The starting design is a 124-residue nanobody (VHH) modelled against a bacterial antitoxin. Residues are numbered sequentially along each chain shown, not by an antibody scheme.

Target sequence: MRINWQNYISIDPEIHHGEPCISGTRIPVSMIVGSVADGMSFDEIIDSYPQLKKESVQAALAYAADVVRHDVFLPLAG

Starting nanobody: DVQLVESGGGLVQPGGSLRLSCAYSGSIGRYAVMDWYRQAPGKERELVAGIGIYSYSYADSTNYADSVKGRFTISRDSAKNTVYLQMNSLKPEDTAVYYCNADAPRRGDFYDYWGQGTQVTVSS

The two are predicted to dock like this:
Amino acid sequence: MRINWQNYISIDPEIHHGEPCISGTRIPVSMIVGSVADGMSFDEIIDSYPQLKKESVQAALAYAADVVRHDVFLPLAG
Amino acid sequence: DVQLVESGGGLVQPGGSLRLSCAYSGSIGRYAVMDWYRQAPGKERELVAGIGIYSYSYADSTNYADSVKGRFTISRDSAKNTVYLQMNSLKPEDTAVYYCNADAPRRGDFYDYWGQGTQVTVSS
């Protein structure tokens, strides 16, 4: 079942140079995707960043999948 | 904790050059971003230059305020735990306290860290 990553990810130009981050945090999507690429499990990522949910990690991966397909158009967020 | 210490400020004539250094304690962490900000008397703090530290395949990304493009260069020496701001062709309007900033990973989140600042004065 495809998660709707737009519910979990936000862009704020004053946070992390405007990189996509998990909403309500300063945790960039790139860190989550990179952690999975390093072989970390969802549980290990959440242990390091306890405010993340399983859905947050899924959202980061879904966002990356859309970006790779060039399916993502993000408006400037406030 | 990440501690940031700026150095290299001083008094310089218009047209001169300075290099600011921001030494950081320990590893800054993967996916951090580091910035130089400045604040002139009576003005709001403004972003001058930034550098993003990426872990995979991407070179460090840099960005600059329009007012400093072509004159200032941000760079990083990870072996020395230091970010530099090379400031050339300095103008009186560059007079400000320059602050080093990092948005860096720690347990639980990424956190915003600031140095204490270093004064740059451009005057004849």

All three of the binder's CDR loops meet the target. In CDR1, R30 forms a salt bridge with target D38, Y31 lies against target S30 and M31, V33 touches target H16 and H17, and D35 hydrogen-bonds to that same H17. From CDR2, Y56 rests on the target helix at G34, A37 and D38. In CDR3, F110 sits among target H16, R26, I27, P28 and M31, while D103 and D112 pair with target R26, and G108 and D109 hydrogen-bond to target Q51.

All structures here are computed, and the effect of each swap is inferred from those predictions, not measured. Each variant is compared with the parent sequence, meaning the best design up to that point.

## Variant 1: R107G

R107G removes a CDR3 arginine that only grazes target S48. Predicted binding goes down, and the model cannot place the variant with confidence. So faint a contact hardly explains the loss, although glycine may make the loop too flexible. R107 stays.

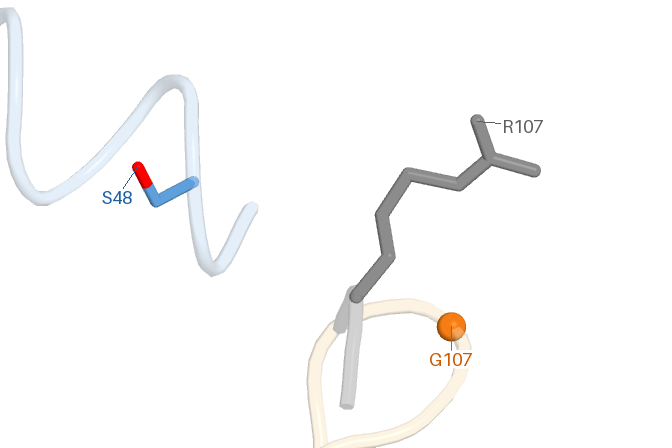
R107G beside target S48, with the old side chain in gray, the new one in orange and target residues in blue. These views use one predicted model apiece and draw its polar contacts as dashes; the discussion ignores those that don't recur across predictions.

## Variant 2: R30S and S55Y

R30S shortens the CDR1 residue that pairs with target D38, and S55Y enlarges a CDR2 residue with no steady target contact. Applied to the parent sequence, the pair is predicted to disfavor binding. No reliable pose emerges. The missing salt bridge or the added bulk could be responsible, and neither swap is kept.

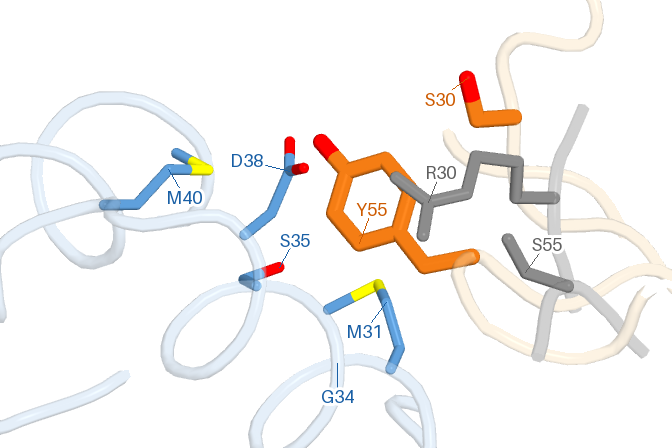
S55Y and R30S, shown with target M31, G34, S35 and D38.

## Variant 3: Y31F and P105W

Y31F takes the hydroxyl off the CDR1 ring lying on target S30 and M31. P105W replaces a CDR3 proline that just reaches target Y49. For this pair, the computed verdict is favorable.

The pose shifts. F31 now contacts target H16, E19, P28 and M31, and W105 covers target I27, M31 and Y49. Binder R30 gains packing on target M31 and a hydrogen bond to the backbone of G34. In exchange, binder V33 leaves target H17, binder D103 loses hydrogen bonding to target H16, and binder D109 comes off target I27. Burying a largely nonpolar patch under two aromatic rings probably outweighs these losses, though this variant cannot divide the credit. Both swaps enter the parent sequence.

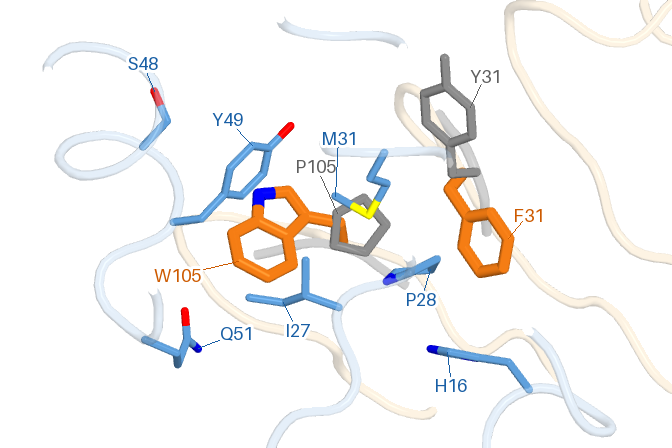
Y31F and P105W among target H16, I27, P28, M31 and Y49.

## Variant 4: R30K and W105P

R30K alters the arginine that runs along target M31, G34 and S35 to reach D38. W105P restores proline where tryptophan covers target I27, M31 and Y49. The modelled complex binds much less tightly than that of the parent sequence, and its pose is uncertain. Lysine keeps the charge but has fewer hydrogen-bond donors, and proline offers far less surface, so either may contribute. Both swaps are dropped.

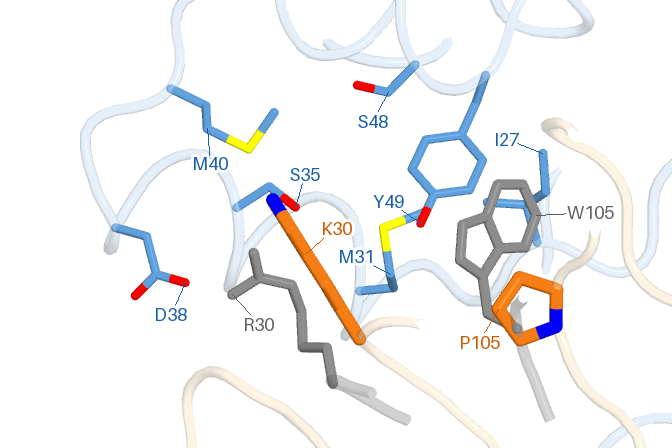
R30K and W105P with target I27, M31, S35, D38 and Y49.

## Variant 5: D35I and F110W

D35I replaces the binder's hydrogen-bond partner for target H17, while F110W enlarges the ring among target H16, R26, I27, P28 and M31. There is reason to expect that together they make binding much weaker. The model finds no dependable placement. Isoleucine's side chain cannot hydrogen-bond, and tryptophan may crowd its site, but the effects are inseparable here. The parent sequence stands.

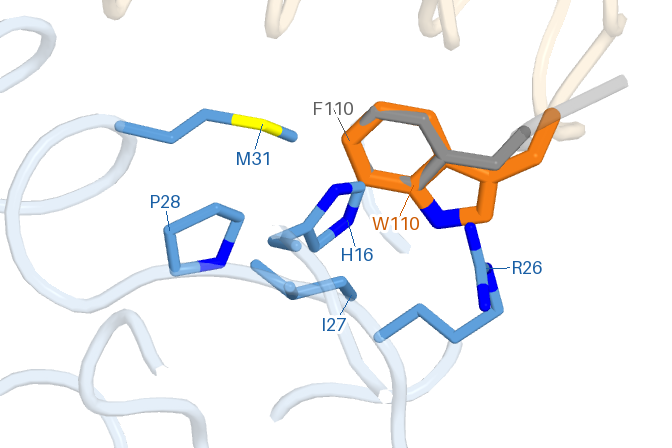
F110W surrounded by target H16, R26, I27, P28 and M31.

## Variant 6: R30P and D103A

R30P and D103A each replace a binder residue that forms a salt bridge, with target D38 and R26 respectively. With both swaps made, predicted binding falls steeply, and no trustworthy pose remains. Losing both charge pairs is a plausible cause, and proline may also distort CDR1. Neither is retained.

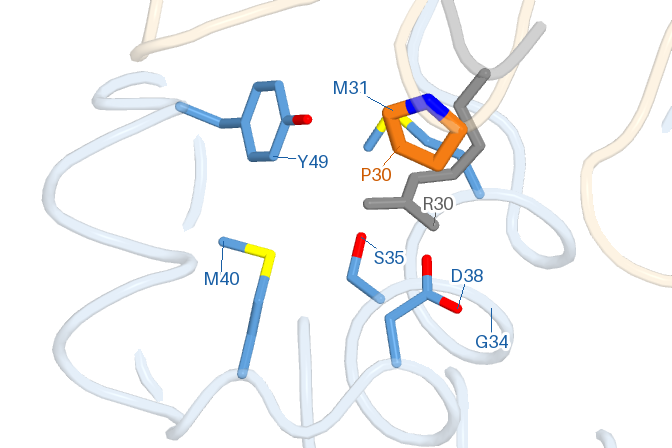
R30P near target M31, G34, S35 and D38.

## Variant 7: G52I

G52I adds a branched side chain at a CDR2 position with no consistent target contact. Predicted binding goes up substantially. I52 packs against target E19, which binder F31 also touches, while binder D109 loses its hydrogen bond to target Q51. Although glutamate is charged at its tip, its methylene groups offer a nonpolar surface, and isoleucine probably fills a gap beside them. G52I joins the parent sequence.

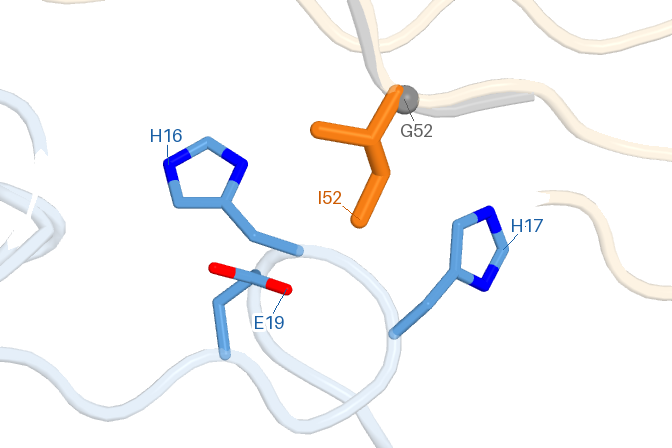
G52I alongside target H16, H17 and E19.

## Variant 8: R30S

R30S now comes alone, removing an arginine that packs on target M31 and S35, hydrogen-bonds to the backbone of G34 and pairs with D38. Applied to the parent sequence, it strongly disfavors binding in the model. Serine only brushes target M31, and binder Y54 also loses a hydrogen bond to the backbone of target G34. Serine seems to give up the arginine's hold on the helix with almost nothing in return. The swap is discarded.

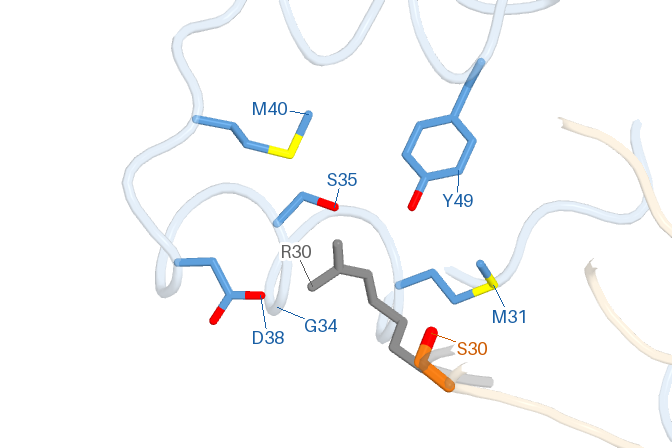
R30S facing target M31, G34, S35 and D38.

## Variant 9: G108S

G108S gives a side chain to the CDR3 glycine whose backbone hydrogen-bonds to target Q51. The predicted verdict is strongly unfavorable. That bond survives, but the one from binder Y54 to the backbone of target G34 disappears. The local contacts do not explain the drop; the loop may need a backbone shape that glycine adopts most easily. G108 remains.

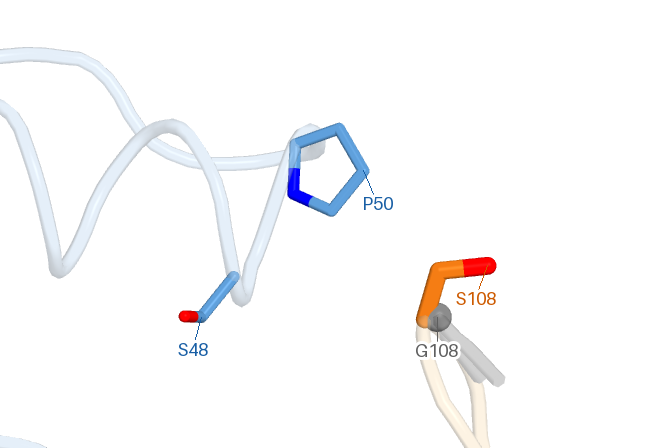
G108S near target S48 and P50.

## Variant 10: D35N

D35N neutralizes the CDR1 aspartate that hydrogen-bonds to target H17. The variant is computed to bind about as tightly as the parent sequence. Asparagine is nearly the same shape and keeps the bond, suggesting that hydrogen bonding matters more here than charge. With no gain, D35 is retained.

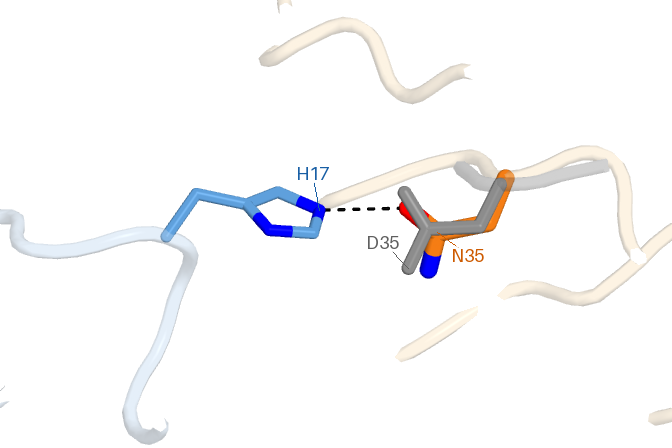
D35N next to target H17.

## Variant 11: R30N and Y58H

R30N puts a short amide in place of the arginine spanning target M31, G34, S35 and D38. Y58H changes a CDR2 residue that makes no steady contact. There is reason to expect stronger binding from this pair.

N30 packs on target M31 and hydrogen-bonds to its backbone, while H58 still has no steady partner. The salt bridge to target D38 is therefore dispensable in this setting. Asparagine may supply a grip on the helix that serine lacks, but an indirect contribution from H58 cannot be excluded. Both swaps are carried forward.

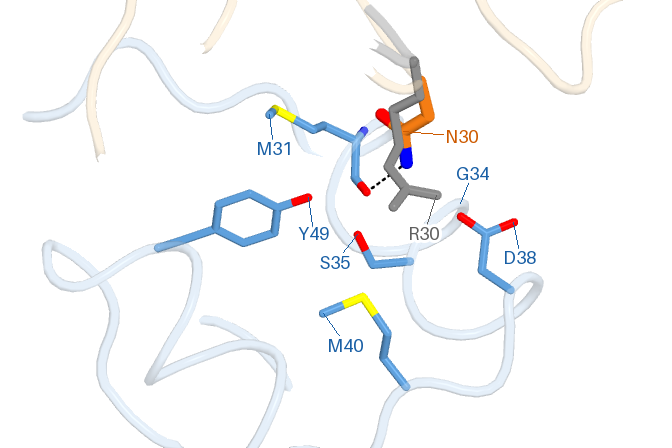
R30N with target M31, G34, S35 and D38.

## Variant 12: W105F and F110P

W105F shrinks the ring over target I27, M31 and Y49, and F110P removes the ring against target H16, R26, P28 and M31. Making both swaps sends predicted binding sharply down. The binder can no longer be positioned reliably. Reduced nonpolar coverage is a likely cause, perhaps with backbone strain from proline, so this says little about W105F alone. Both are rejected.

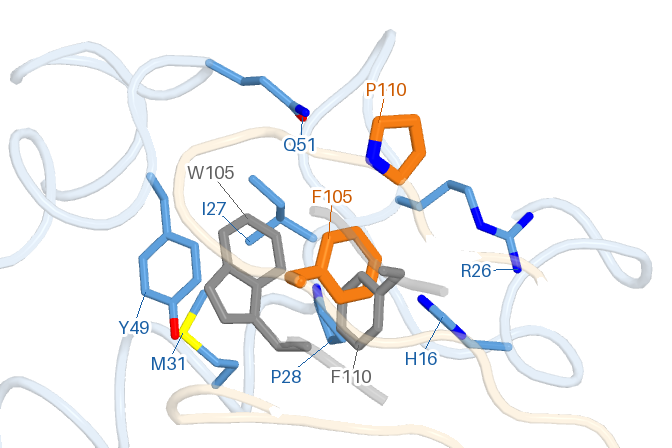
W105F and F110P among target H16, R26, I27, P28, M31 and Y49.

## Variant 13: N30V and D35R

N30V replaces the amide bonded to the backbone of target M31, and D35R replaces the partner of target H17. Predicted binding drops a long way, and the pose is unresolved. Valine's side chain cannot make the first bond, and arginine may be too long for the second, though neither effect is isolated. The parent sequence is unchanged.

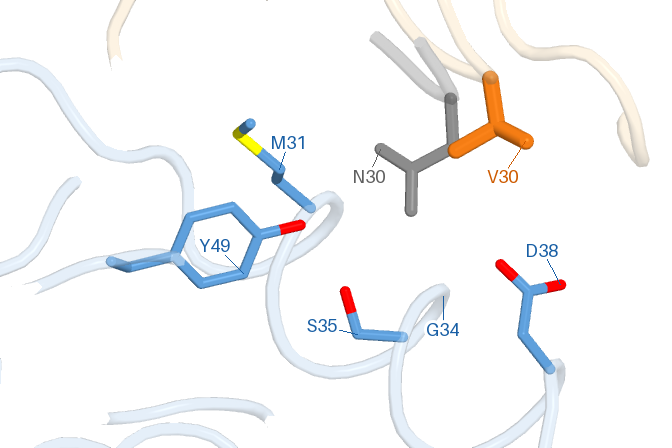
N30V near target M31, G34 and S35, with the variant laid onto the earlier design's pose.

## Variant 14: F31Y and I52V

F31Y returns a hydroxyl to the ring touching target H16, E19, P28 and M31, while I52V trims the other binder side chain on target E19. Applied to the parent sequence, the pair is predicted to disfavor binding heavily. Y31 loses target E19, and V52 scarcely reaches it. Binder N30 also lets go of target M31, although binder Y54 now packs there. Poorer coverage of the glutamate may account for much of the loss. Neither swap is kept.

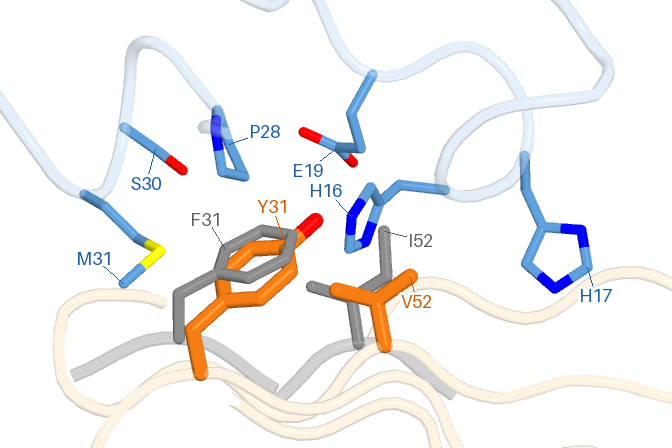
F31Y and I52V with target H16, E19, P28 and M31.

## Variant 15: D109H and F110L

D109H changes a CDR3 residue now only lightly touching target Q51. F110L substitutes an aliphatic side chain for the ring on target H16, R26, P28 and M31. The computed verdict is very unfavorable, with no convincing pose. Leucine may lack the flat face that suits these neighbors, though histidine could also disturb the loop. Both swaps are set aside.

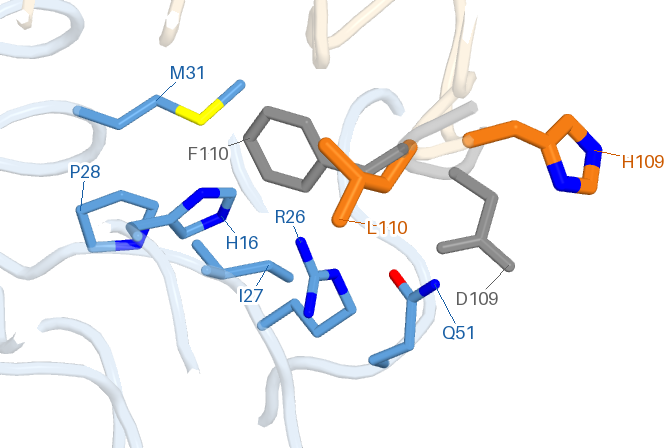
F110L and D109H with target H16, R26, P28, M31 and Q51, the variant laid onto the earlier design's pose.

## Variant 16: F110W

F110W, this time alone, enlarges the ring that meets target H16, R26, P28 and M31. The modelled complex is far less tightly bound than that of the parent sequence. Tryptophan touches the same residues, but binder N30 loses its packing and hydrogen bond at target M31, and binder F31 loses target E19. The larger ring probably pushes neighboring CDR1 out of position. F110 stays.

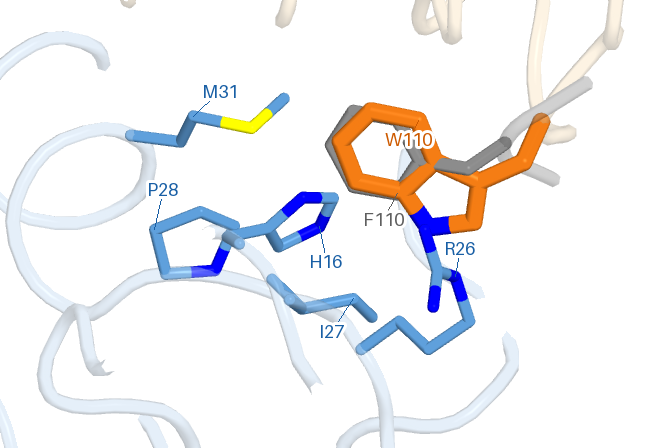
F110W against target H16, R26, I27, P28 and M31.

## Variant 17: G108L

G108L places a bulky side chain on the glycine whose backbone bonds to target Q51. Binding is expected to be much weaker. The pose shifts, and L108 packs on target Q51 instead of hydrogen-bonding to it. Binder N30 and F31 again lose target M31 and E19, respectively. Taken with the serine result, this suggests that the loop has little tolerance for a side chain here. Glycine is kept.

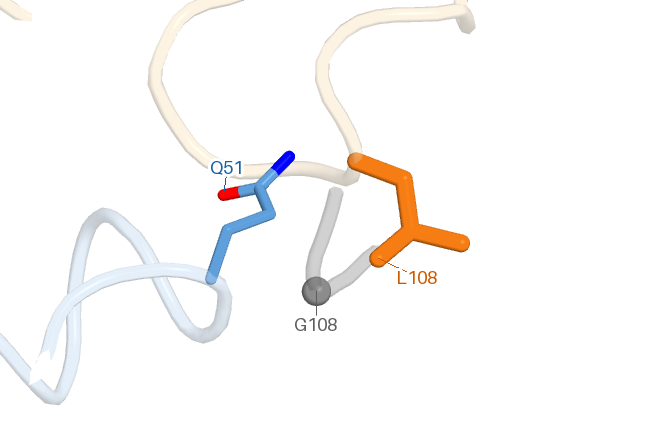
G108L beside target Q51, with the old binder laid onto the new pose.

## Variant 18: F31Y

F31Y by itself adds one hydroxyl to the ring contacting target H16, E19, P28 and M31. With this swap, predicted binding goes down markedly. Y31 keeps the other partners but loses target E19. Binder N30 comes off target M31, and binder Y54 loses its bond to the backbone of target G34, while binder V33 regains target H17. The hydroxyl probably fits poorly in this close-packed site, and it suffices for a large predicted loss even with I52 present. F31 remains.

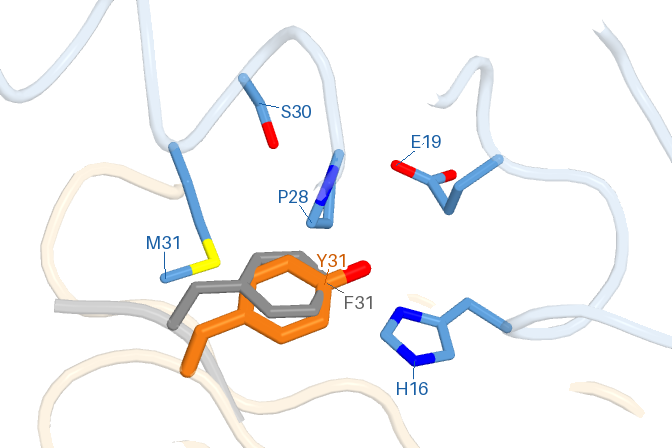
F31Y with target H16, E19, P28, S30 and M31.

## The resulting design

The best design overall is variant 11, which carries R30N, Y31F, G52I, Y58H and P105W. Its modelled interface is confident, and it is predicted to bind far better than the starting nanobody.

Final sequence: DVQLVESGGGLVQPGGSLRLSCAYSGSIGNFAVMDWYRQAPGKERELVAGIIIYSYSHADSTNYADSVKGRFTISRDSAKNTVYLQMNSLKPEDTAVYYCNADAWRRGDFYDYWGQGTQVTVSS

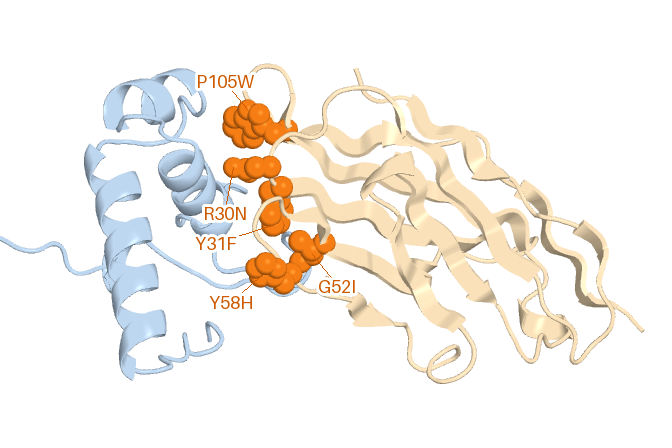
The whole final complex, with the target in pale blue, the binder in pale orange and the side chains that differ from the start as orange spheres.

## What the target wants from a binder

The predictions favor closely fitted nonpolar side chains around target M31. Binder positions 31 and 110 both do best with phenylalanine, covering target H16, P28 and M31. Tryptophan at binder 105 extends the coverage to target I27 and Y49, although it is never tested alone. Isoleucine at binder 52, against target E19, gives the one large gain traceable to a single swap.

Polar contacts surround this core. Binder 35 accepts aspartate or asparagine for target H17, and asparagine at binder 30, introduced together with H58, bonds to the backbone of target M31. Binder D103 pairs with target R26, binder Y54 and Y56 hold the target helix between S30 and D38, and framework residues L47 and N63 rest on target H17. The individual worth of these last five is untested.

The predictions argue against tyrosine at binder 31, tryptophan at 110, serine at 30, glycine at 107, and serine or leucine in place of G108. Several of these swaps keep their local contacts while loosening others, so a side chain is best judged by how the whole interface settles around it.